# Antibody Fv variants against a Comamonadaceae DUF3168 domain-containing protein

Target, the DUF3168 domain-containing protein: MTPPIFKAVNVPAVQAHLRALRGPLRFYAFGMAPQDVQYPYAVWRTAAGTPGNTLSKRPDHDAGLFQIDVYAKPSQGVDTVRAVAIALRDAIEGHAYVTAWRGESVDPQTKNLHVGFDVSWIVFR

Starting Fv, with heavy (HC) and light (LC) chains each numbered sequentially: VH: QVQLVQSGAEVKKPGSSVKVSCKASGYTFTSYLIHWVRQAPGQGLEWMGWIIPVSGDTQYNEKFKGRVTITADKSTSTAYMELSSLRSEDTAVYYCARRLFSGFYWGQGTTVTVSS VL: DIQMTQSPSSLSASVGDRVTITCKASQNVNFNLAWYQQKPGKAPKSLISSANTLASGVPSRFSGSGSGTDFTLTISSLQPEDFATYFCQQSRSLPYTFGQGTKVEIK

Predicted starting complex, target first:
Amino acid sequence: MTPPIFKAVNVPAVQAHLRALRGPLRFYAFGMAPQDVQYPYAVWRTAAGTPGNTLSKRPDHDAGLFQIDVYAKPSQGVDTVRAVAIALRDAIEGHAYVTAWRGESVDPQTKNLHVGFDVSWIVFR
Amino acid sequence: QVQLVQSGAEVKKPGSSVKVSCKASGYTFTSYLIHWVRQAPGQGLEWMGWIIPVSGDTQYNEKFKGRVTITADKSTSTAYMELSSLRSEDTAVYYCARRLFSGFYWGQGTTVTVSS
Amino acid sequence: DIQMTQSPSSLSASVGDRVTITCKASQNVNFNLAWYQQKPGKAPKSLISSANTLASGVPSRFSGSGSGTDFTLTISSLQPEDFATYFCQQSRSLPYTFGQGTKVEIK
Repeated sequence: MTPPIFKAVNVPAVQAHLRALRGPLRFYAFGMAPQDVQYPYAVWRTAAGTPGNTLSKRPDHDAGLFQIDVYAKPSQGVDTVRAVAIALRDAIEGHAYVTAWRGESVDPQTKNLHVGFDVSWIVFR
Repeated sequence: QVQLVQSGAEVKKPGSSVKVSCKASGYTFTSYLIHWVRQAPGQGLEWMGWIIPVSGDTQYNEKFKGRVTITADKSTSTAYMELSSLRSEDTAVYYCARRLFSGFYWGQGTTVTVSS
Repeated sequence: DIQMTQSPSSLSASVGDRVTITCKASQNVNFNLAWYQQKPGKAPKSLISSANTLASGVPSRFSGSGSGTDFTLTISSLQPEDFATYFCQQSRSLPYTFGQGTKVEIK
């Protein structure tokens, strides 16, 4: 069920942004980021299927649609969140393709900087 | 159009240092890592290290750690590689490169010759 | 360090030939494998990234395949401009490492 997206992004170019010395990669499944997470960090999630698709499809039916969201503190600047998002996008090249670049935004409650993009996972047979 | 333009050829004595520049244009400099790779005459390619221009953080090949310093100047969109304590085996063409979606874009190369 | 071993070290071929170059990694590199073309006196040029993804502007006669430890670059019909040295490179682990190169020469 978890796609190989974590394995694909766990490469040196992403680790340079998202890994503390000896720490785990700050790339979390939706809802799993710690409350005291260090910034920048990123979240991945599977897109919910349409109602018909999830209820009626066989479990082996395929291509994953994933959403990736990157967060940085305001003090780190928009260039930081952009650089992280690009590193993640480049790491999934050959495994998936970007279906939407949702762009940059500011969370109105936290003021954290955000970039989001969507991917379609390429299934190799 | 993406360009990486490097400084000119250098001739150096053993024990001295060289600093090569790499000016980027045609893209957002802070969005991509800058890599340094060298190639001795008739030899293969050897990765030296990188810099993250947005943060200034670096990684070096352990072979060069202690002798190589990579820096970036965001205001001029320019990366630098300095190699110290030069030896004759440091004679090579030095390339900067940045990763783009489908591969590296390479600078034209800078020939550094180390001779007495 | 992950060692990258190319075969053959050199080959001679005629225009129109199918050319196959292999690259073997000493450890699993997943799809984190790129191919470069280099002509004498020039910087390397990207051909393939992520094992099988053609770089922008690269002719479709070039293709890449493989994953893990065994990778192949194929030129389906060799052209005069394809006589060059070809390198593979892994980006799975630091330091990044390159194959020793395969020189493709005119027969």

All structures and binding effects here were computed rather than measured, and experiments might show otherwise.

## Trial 1: HC I52F

HC I52F was predicted to be strongly detrimental to binding. In CDR-H2, I52 had packed against target helix residues A16 and H17, whereas the variant could not be placed reliably on the target. A rigid phenyl ring was probably too large for this space.

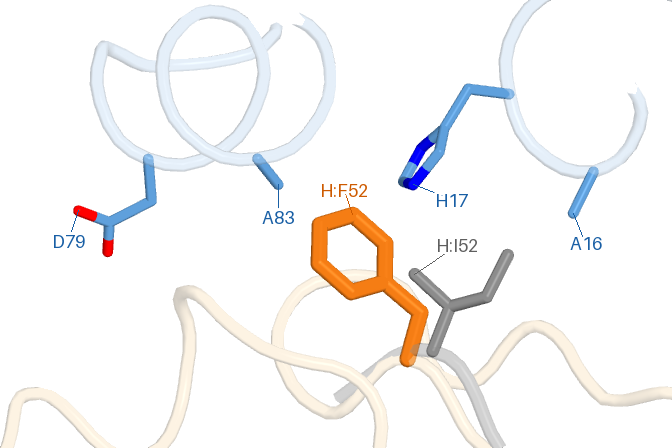
HC I52F overlaid on the parent pose near target A16 and H17, with the old side chain gray, the new one orange and target residues blue. Throughout, dashed lines are the polar contacts of just the one model drawn; the description keeps to bonds found in a majority of the models.

## Trial 2: LC L94A

Swapped into the parent sequence, LC L94A severely impaired predicted binding. L94 in CDR-L3 had rested against target P12, and with alanine no credible complex emerged. A methyl group presumably covered too little of the nonpolar proline ring.

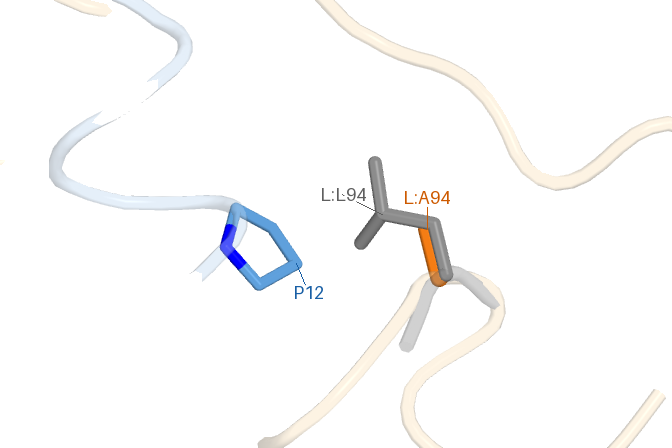
LC L94A overlaid on the parent pose beside target P12.

## Trial 3: LC S91N

LC S91N likely disfavored complex formation by a wide margin. S91 in CDR-L3 had only grazed target V11 and P12, yet the variant's binding mode was uncertain. Such light contacts did not explain so large an effect.

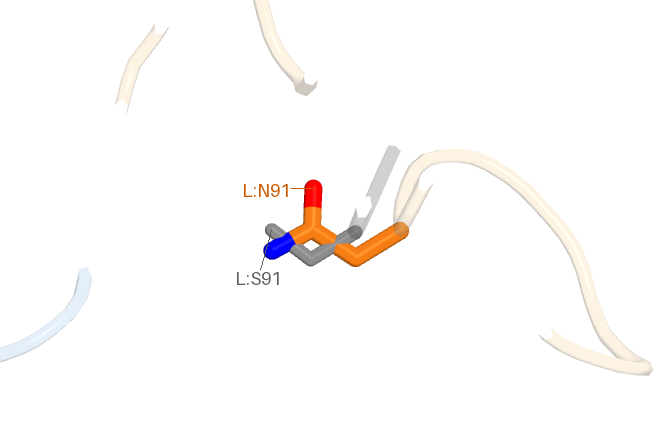
Close-up of LC S91N, with no target residue near enough to draw.

## Trial 4: LC T53Y

Applied to this binder, LC T53Y was predicted to be highly detrimental. T53 in CDR-L2 had lain against target loop residue E93, and the tyrosine variant had no dependable pose. The ring may have crowded a site where LC S49 and S50 also hydrogen-bonded to E93.

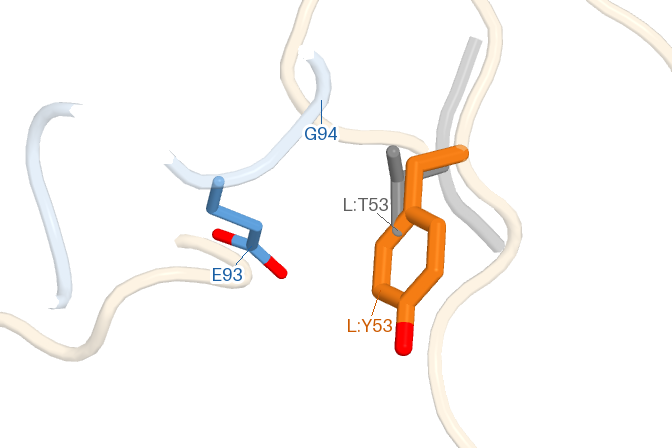
LC T53Y overlaid on the parent pose near target E93 and G94.

## Trial 5: LC Y96D

The LC Y96D change sharply impaired modelled binding. Y96 in CDR-L3 had joined LC L94 in covering target P12, but the aspartate variant did not dock convincingly. Burying a carboxylate beside this nonpolar patch would probably be costly.

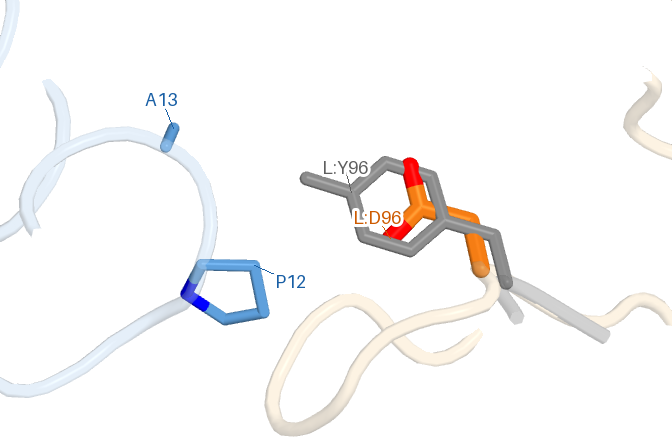
LC Y96D overlaid on the parent pose near target P12 and A13.

## Trial 6: LC F31L

LC F31L likely favored complex formation, and the variant became the parent sequence. In CDR-L1, leucine kept the packing against target H95 that phenylalanine had made, while HC L33 gained contact with target A13. The smaller, more flexible hydrophobic side chain may have let the whole Fv settle more closely.

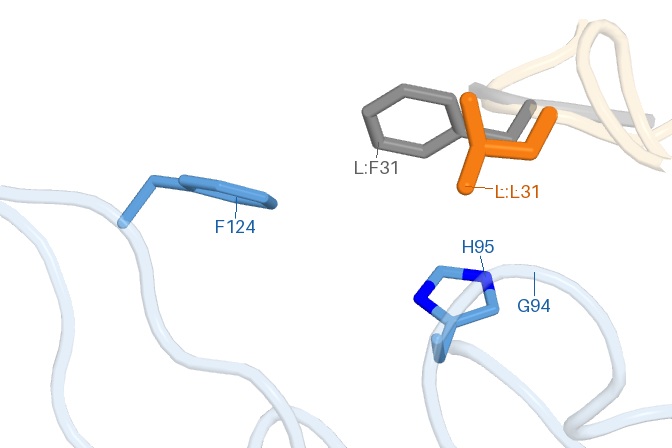
LC F31L with target G94, H95 and F124.

## Trial 7: LC L94Y and Y96Q

Together, LC L94Y and Y96Q were predicted to be very detrimental to binding. Both original CDR-L3 residues had packed against target P12, and no reliable complex remained. Added bulk at LC 94 or a polar amide at LC 96 could have spoiled this hydrophobic contact, but their effects were not separated.

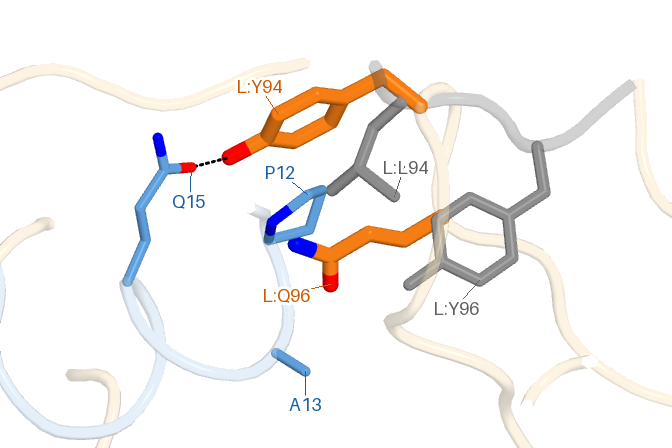
LC L94Y and Y96Q with target P12, A13 and Q15.

## Trial 8: HC R99N with LC N52Q and L94W

Introducing HC R99N, LC N52Q and LC L94W greatly impaired predicted binding. HC R99 in CDR-H3 had packed against target D90, forming a salt bridge and a hydrogen bond to its backbone. LC N52 in CDR-L2 had brushed target G94, and LC L94 had covered P12.

The variant's position on the target was unresolved. A bulky indole beside the proline was one plausible cause, though no single change could be blamed.

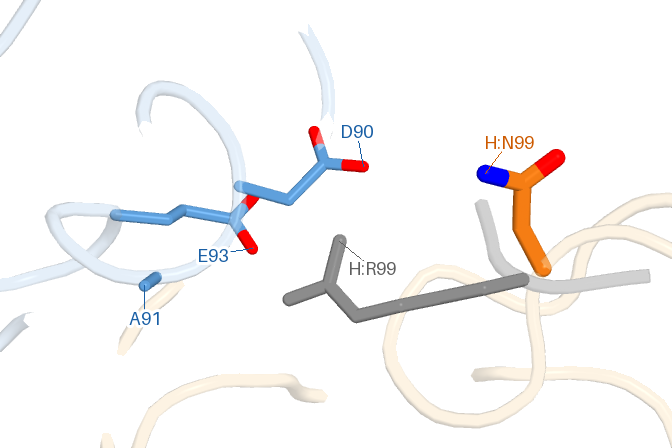
HC R99N overlaid on the parent pose near target D90, A91 and E93.

## Trial 9: HC I52V, L100Q and F101Y

HC I52V, L100Q and F101Y together likely favored complex formation, and all three entered the parent sequence. In CDR-H3, F101 had only skimmed target E93 in the outgoing parent, whereas Y101 packed against both R89 and E93. Neither leucine nor glutamine at HC 100 made lasting target contact. V52 touched target A16 and H17 more lightly than isoleucine had, and HC L33 lost its packing with A13.

Tyrosine plausibly suited this charged surface by combining an aromatic face with a polar hydroxyl, but its contribution was not isolated.

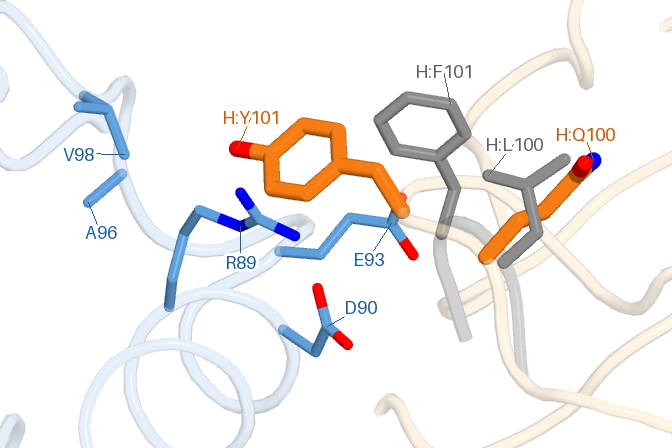
HC F101Y and L100Q with target R89, D90 and E93.

## Trial 10: HC V54N and LC S50H

The pairing of HC V54N and LC S50H was predicted to be strongly detrimental to binding. HC V54 in CDR-H2 had packed against target helix residues D79, T80 and A83. LC S50 in CDR-L2 had nestled against target E93, hydrogen-bonding to its backbone and side chain.

The variant lacked a trustworthy pose. Asparagine may have matched the helix surface poorly, or histidine may have been too large to reproduce the serine's bonds.

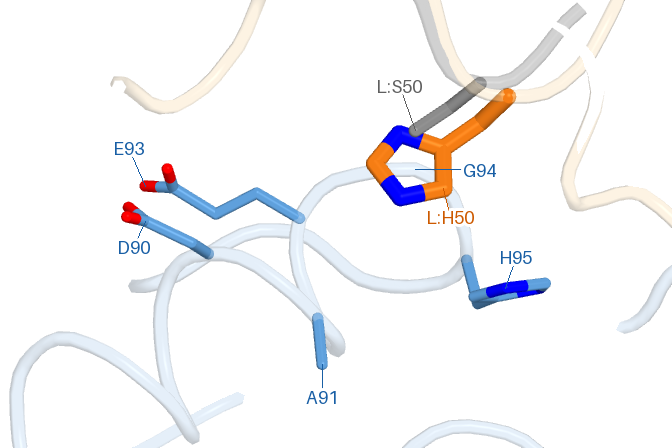
LC S50H with target D90, E93, G94 and H95.

## Trial 11: HC S31R with LC T53N and Y96W

Swapped into the parent sequence, HC S31R, LC T53N and LC Y96W severely impaired modelled binding. HC S31 in CDR-H1 had lightly touched target R82, A83 and I86. LC T53 had packed against target E93, and LC Y96 had by then only grazed A13.

No convincing complex was obtained. Possible causes included repulsion between the new arginine and target R82, loss of the threonine's packing, and crowding by tryptophan.

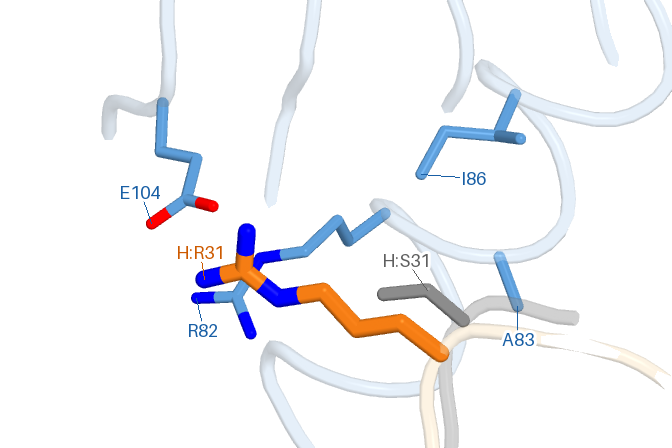
HC S31R overlaid on the parent pose near target R82, A83 and I86.

## Trial 12: LC S49A and S50D

LC S49A and S50D likely disfavored complex formation. Both serines, framework S49 and CDR-L2 S50, had hydrogen-bonded to target E93. A49 made no persistent contact, and D50 lay against target G94 instead. LC T53 lost its packing with E93, while HC R99 lost its packing with D90 and the salt bridge it had been making to E93.

Removing two hydroxyls and placing a negative charge near the glutamate probably unsettled this network.

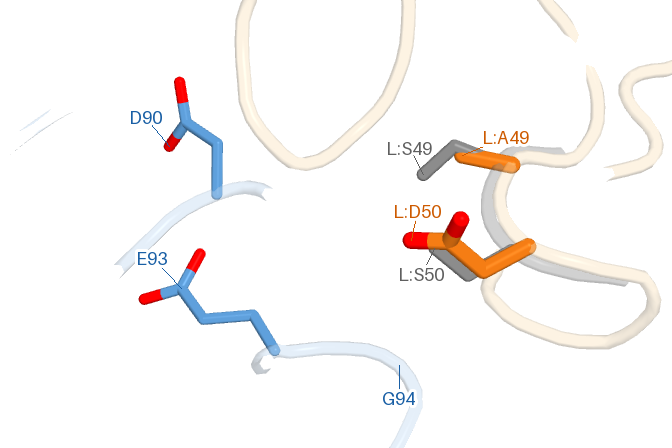
LC S49A and S50D with target D90, E93 and G94.

## Trial 13: LC L31S

Applied to this binder, LC L31S was predicted to be highly detrimental. L31 had packed against target G94 and H95, but serine kept no steady contact and the Fv shifted. HC Y32 lost its hydrogen bond to target R89, and LC S50 lost its packing and side-chain hydrogen bond with E93.

With trial 6, this suggested that LC 31 helped position the Fv and needed a medium-sized hydrophobic side chain.

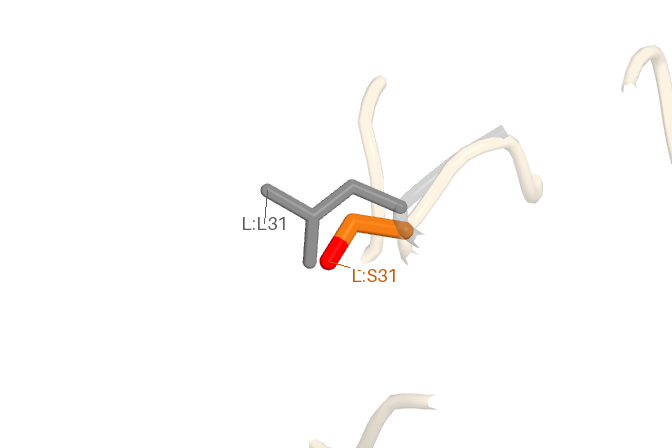
LC L31S with the parent binder overlaid on the variant's pose and no target residue near enough to draw.

## Trial 14: HC T30L and D57N with LC Y96I

Combining HC T30L, HC D57N and LC Y96I did not appreciably alter predicted binding, and the parent sequence was kept. In CDR-H1, L30 still packed against target D79 but lacked the threonine's hydrogen bond. N57 in CDR-H2 brushed target A16 as aspartate had. LC I96 gave up the tyrosine's faint contact with A13, and HC Y32 lost its hydrogen bond to R89.

These interactions appeared dispensable, although opposing effects could have cancelled.

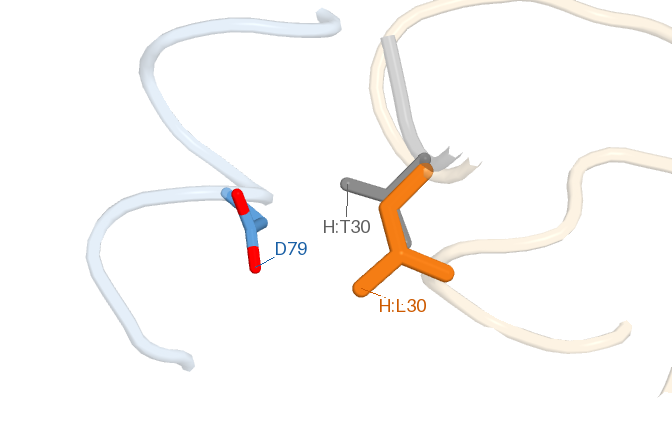
HC T30L beside target D79.

## Trial 15: HC R99Q and LC R92N

HC R99Q and LC R92N likely favored complex formation, and both joined the parent sequence. HC R99 had packed against target D90 and formed a salt bridge with E93, whereas Q99 only grazed A13. In CDR-L3, R92 had hydrogen-bonded to the backbone of target N10, whereas N92 lightly touched P12.

HC L33 regained packing with target A13 as HC W50 lost it. HC Y101 moved its packing from R89 to D90, and HC Y32 lost its hydrogen bond to R89. Replacing two long, charged side chains may have eased the fit, but the contacts did not clearly explain the gain or assign it to either change.

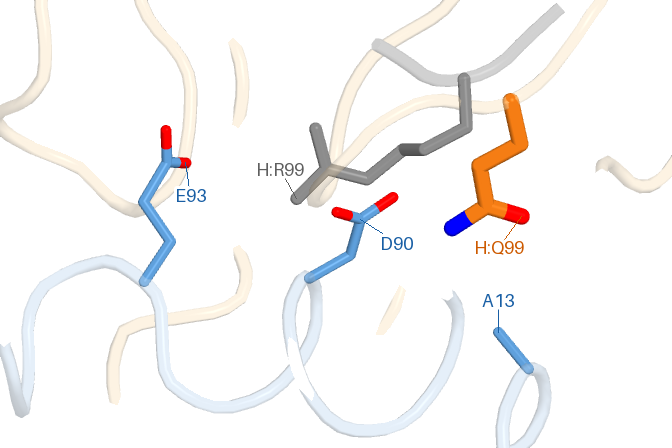
HC R99Q with target A13, D90 and E93.

## Trial 16: LC S49T, S91N and S93D

As a set, LC S49T, S91N and S93D were predicted to be detrimental to binding. T49 preserved the hydrogen bond to target E93. In CDR-L3, N91 still skimmed target V11 and P12, and D93 skimmed P12, like the serines they replaced. The unchanged contacts offered no explanation, although S91N had also fared poorly alone in trial 3.

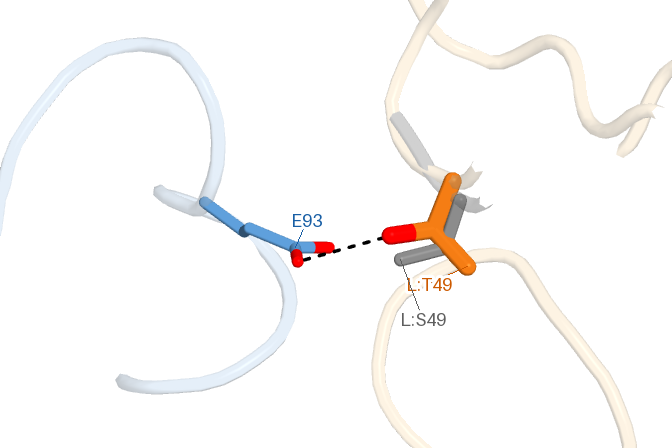
LC S49T beside target E93.

## Trial 17: LC L31F, T53N and L94F

Introducing LC L31F, T53N and L94F greatly impaired predicted binding. F31 packed against target H95 but lost leucine's contact with G94. N53 only brushed target E93 and G94, where threonine had packed against E93, and LC S50 also lost its packing with E93. F94 still covered target P12, and HC W50 regained contact with A13.

A looser hold on the target's E93–H95 loop was a plausible cause. The reversal at LC 31 agreed with trial 6, but the three effects could not be separated.

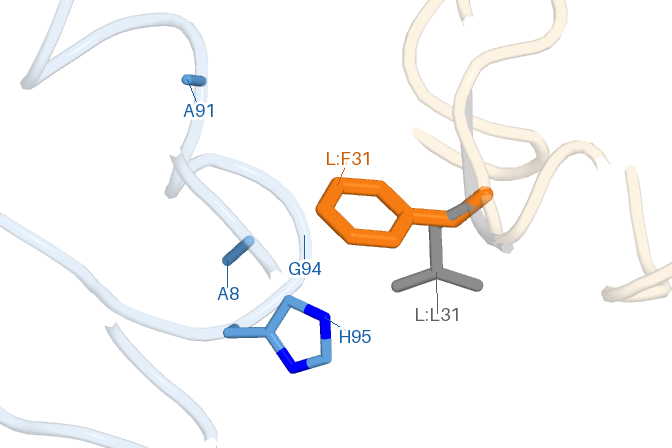
LC L31F with target A8, A91, G94 and H95.

## Final design and target preferences

The best design came from trial 15 and carried HC I52V, R99Q, L100Q and F101Y with LC F31L and R92N. Its complex was confidently modelled, and it was predicted to bind far better than the starting Fv.

Final sequence: VH: QVQLVQSGAEVKKPGSSVKVSCKASGYTFTSYLIHWVRQAPGQGLEWMGWIVPVSGDTQYNEKFKGRVTITADKSTSTAYMELSSLRSEDTAVYYCARQQYSGFYWGQGTTVTVSS VL: DIQMTQSPSSLSASVGDRVTITCKASQNVNLNLAWYQQKPGKAPKSLISSANTLASGVPSRFSGSGSGTDFTLTISSLQPEDFATYFCQQSNSLPYTFGQGTKVEIK

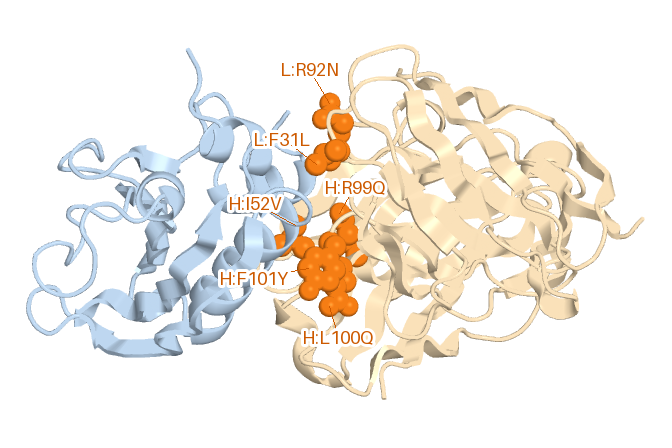
The final complex, with the target pale blue, the binder pale orange and side chains differing from the start as orange spheres.

At the target's E93–H95 loop, the predictions favored small hydroxyl side chains around E93: LC S49 and S50 for hydrogen bonds, and LC T53 for packing. Leucine at LC 31 covered G94 and H95 and outperformed both phenylalanine and serine. HC Y101 packed against D90 and E93 and made a backbone hydrogen bond to D90. A salt bridge from HC 99 was not required.

Around target P12, A13 and A16, the predictions favored hydrophobic packing from LC L94, LC Y96, HC L33 and HC W50. Every variant that replaced LC L94 fared much worse, although only alanine was tested alone. LC 96 accepted isoleucine in one combination. On the target's D79–D90 helix, HC V54 covered D79, T80 and A83, HC Y32 covered I86, and HC T30 made an apparently optional hydrogen bond to D79.

The predictions argued against large rings at HC 52 and LC 53, shrinking LC 31 or LC 94 to serine or alanine respectively, aspartate at LC 96 and asparagine at LC 91. On evidence from combined changes only, they also disfavored bulk or negative charge at LC 50, beside target E93.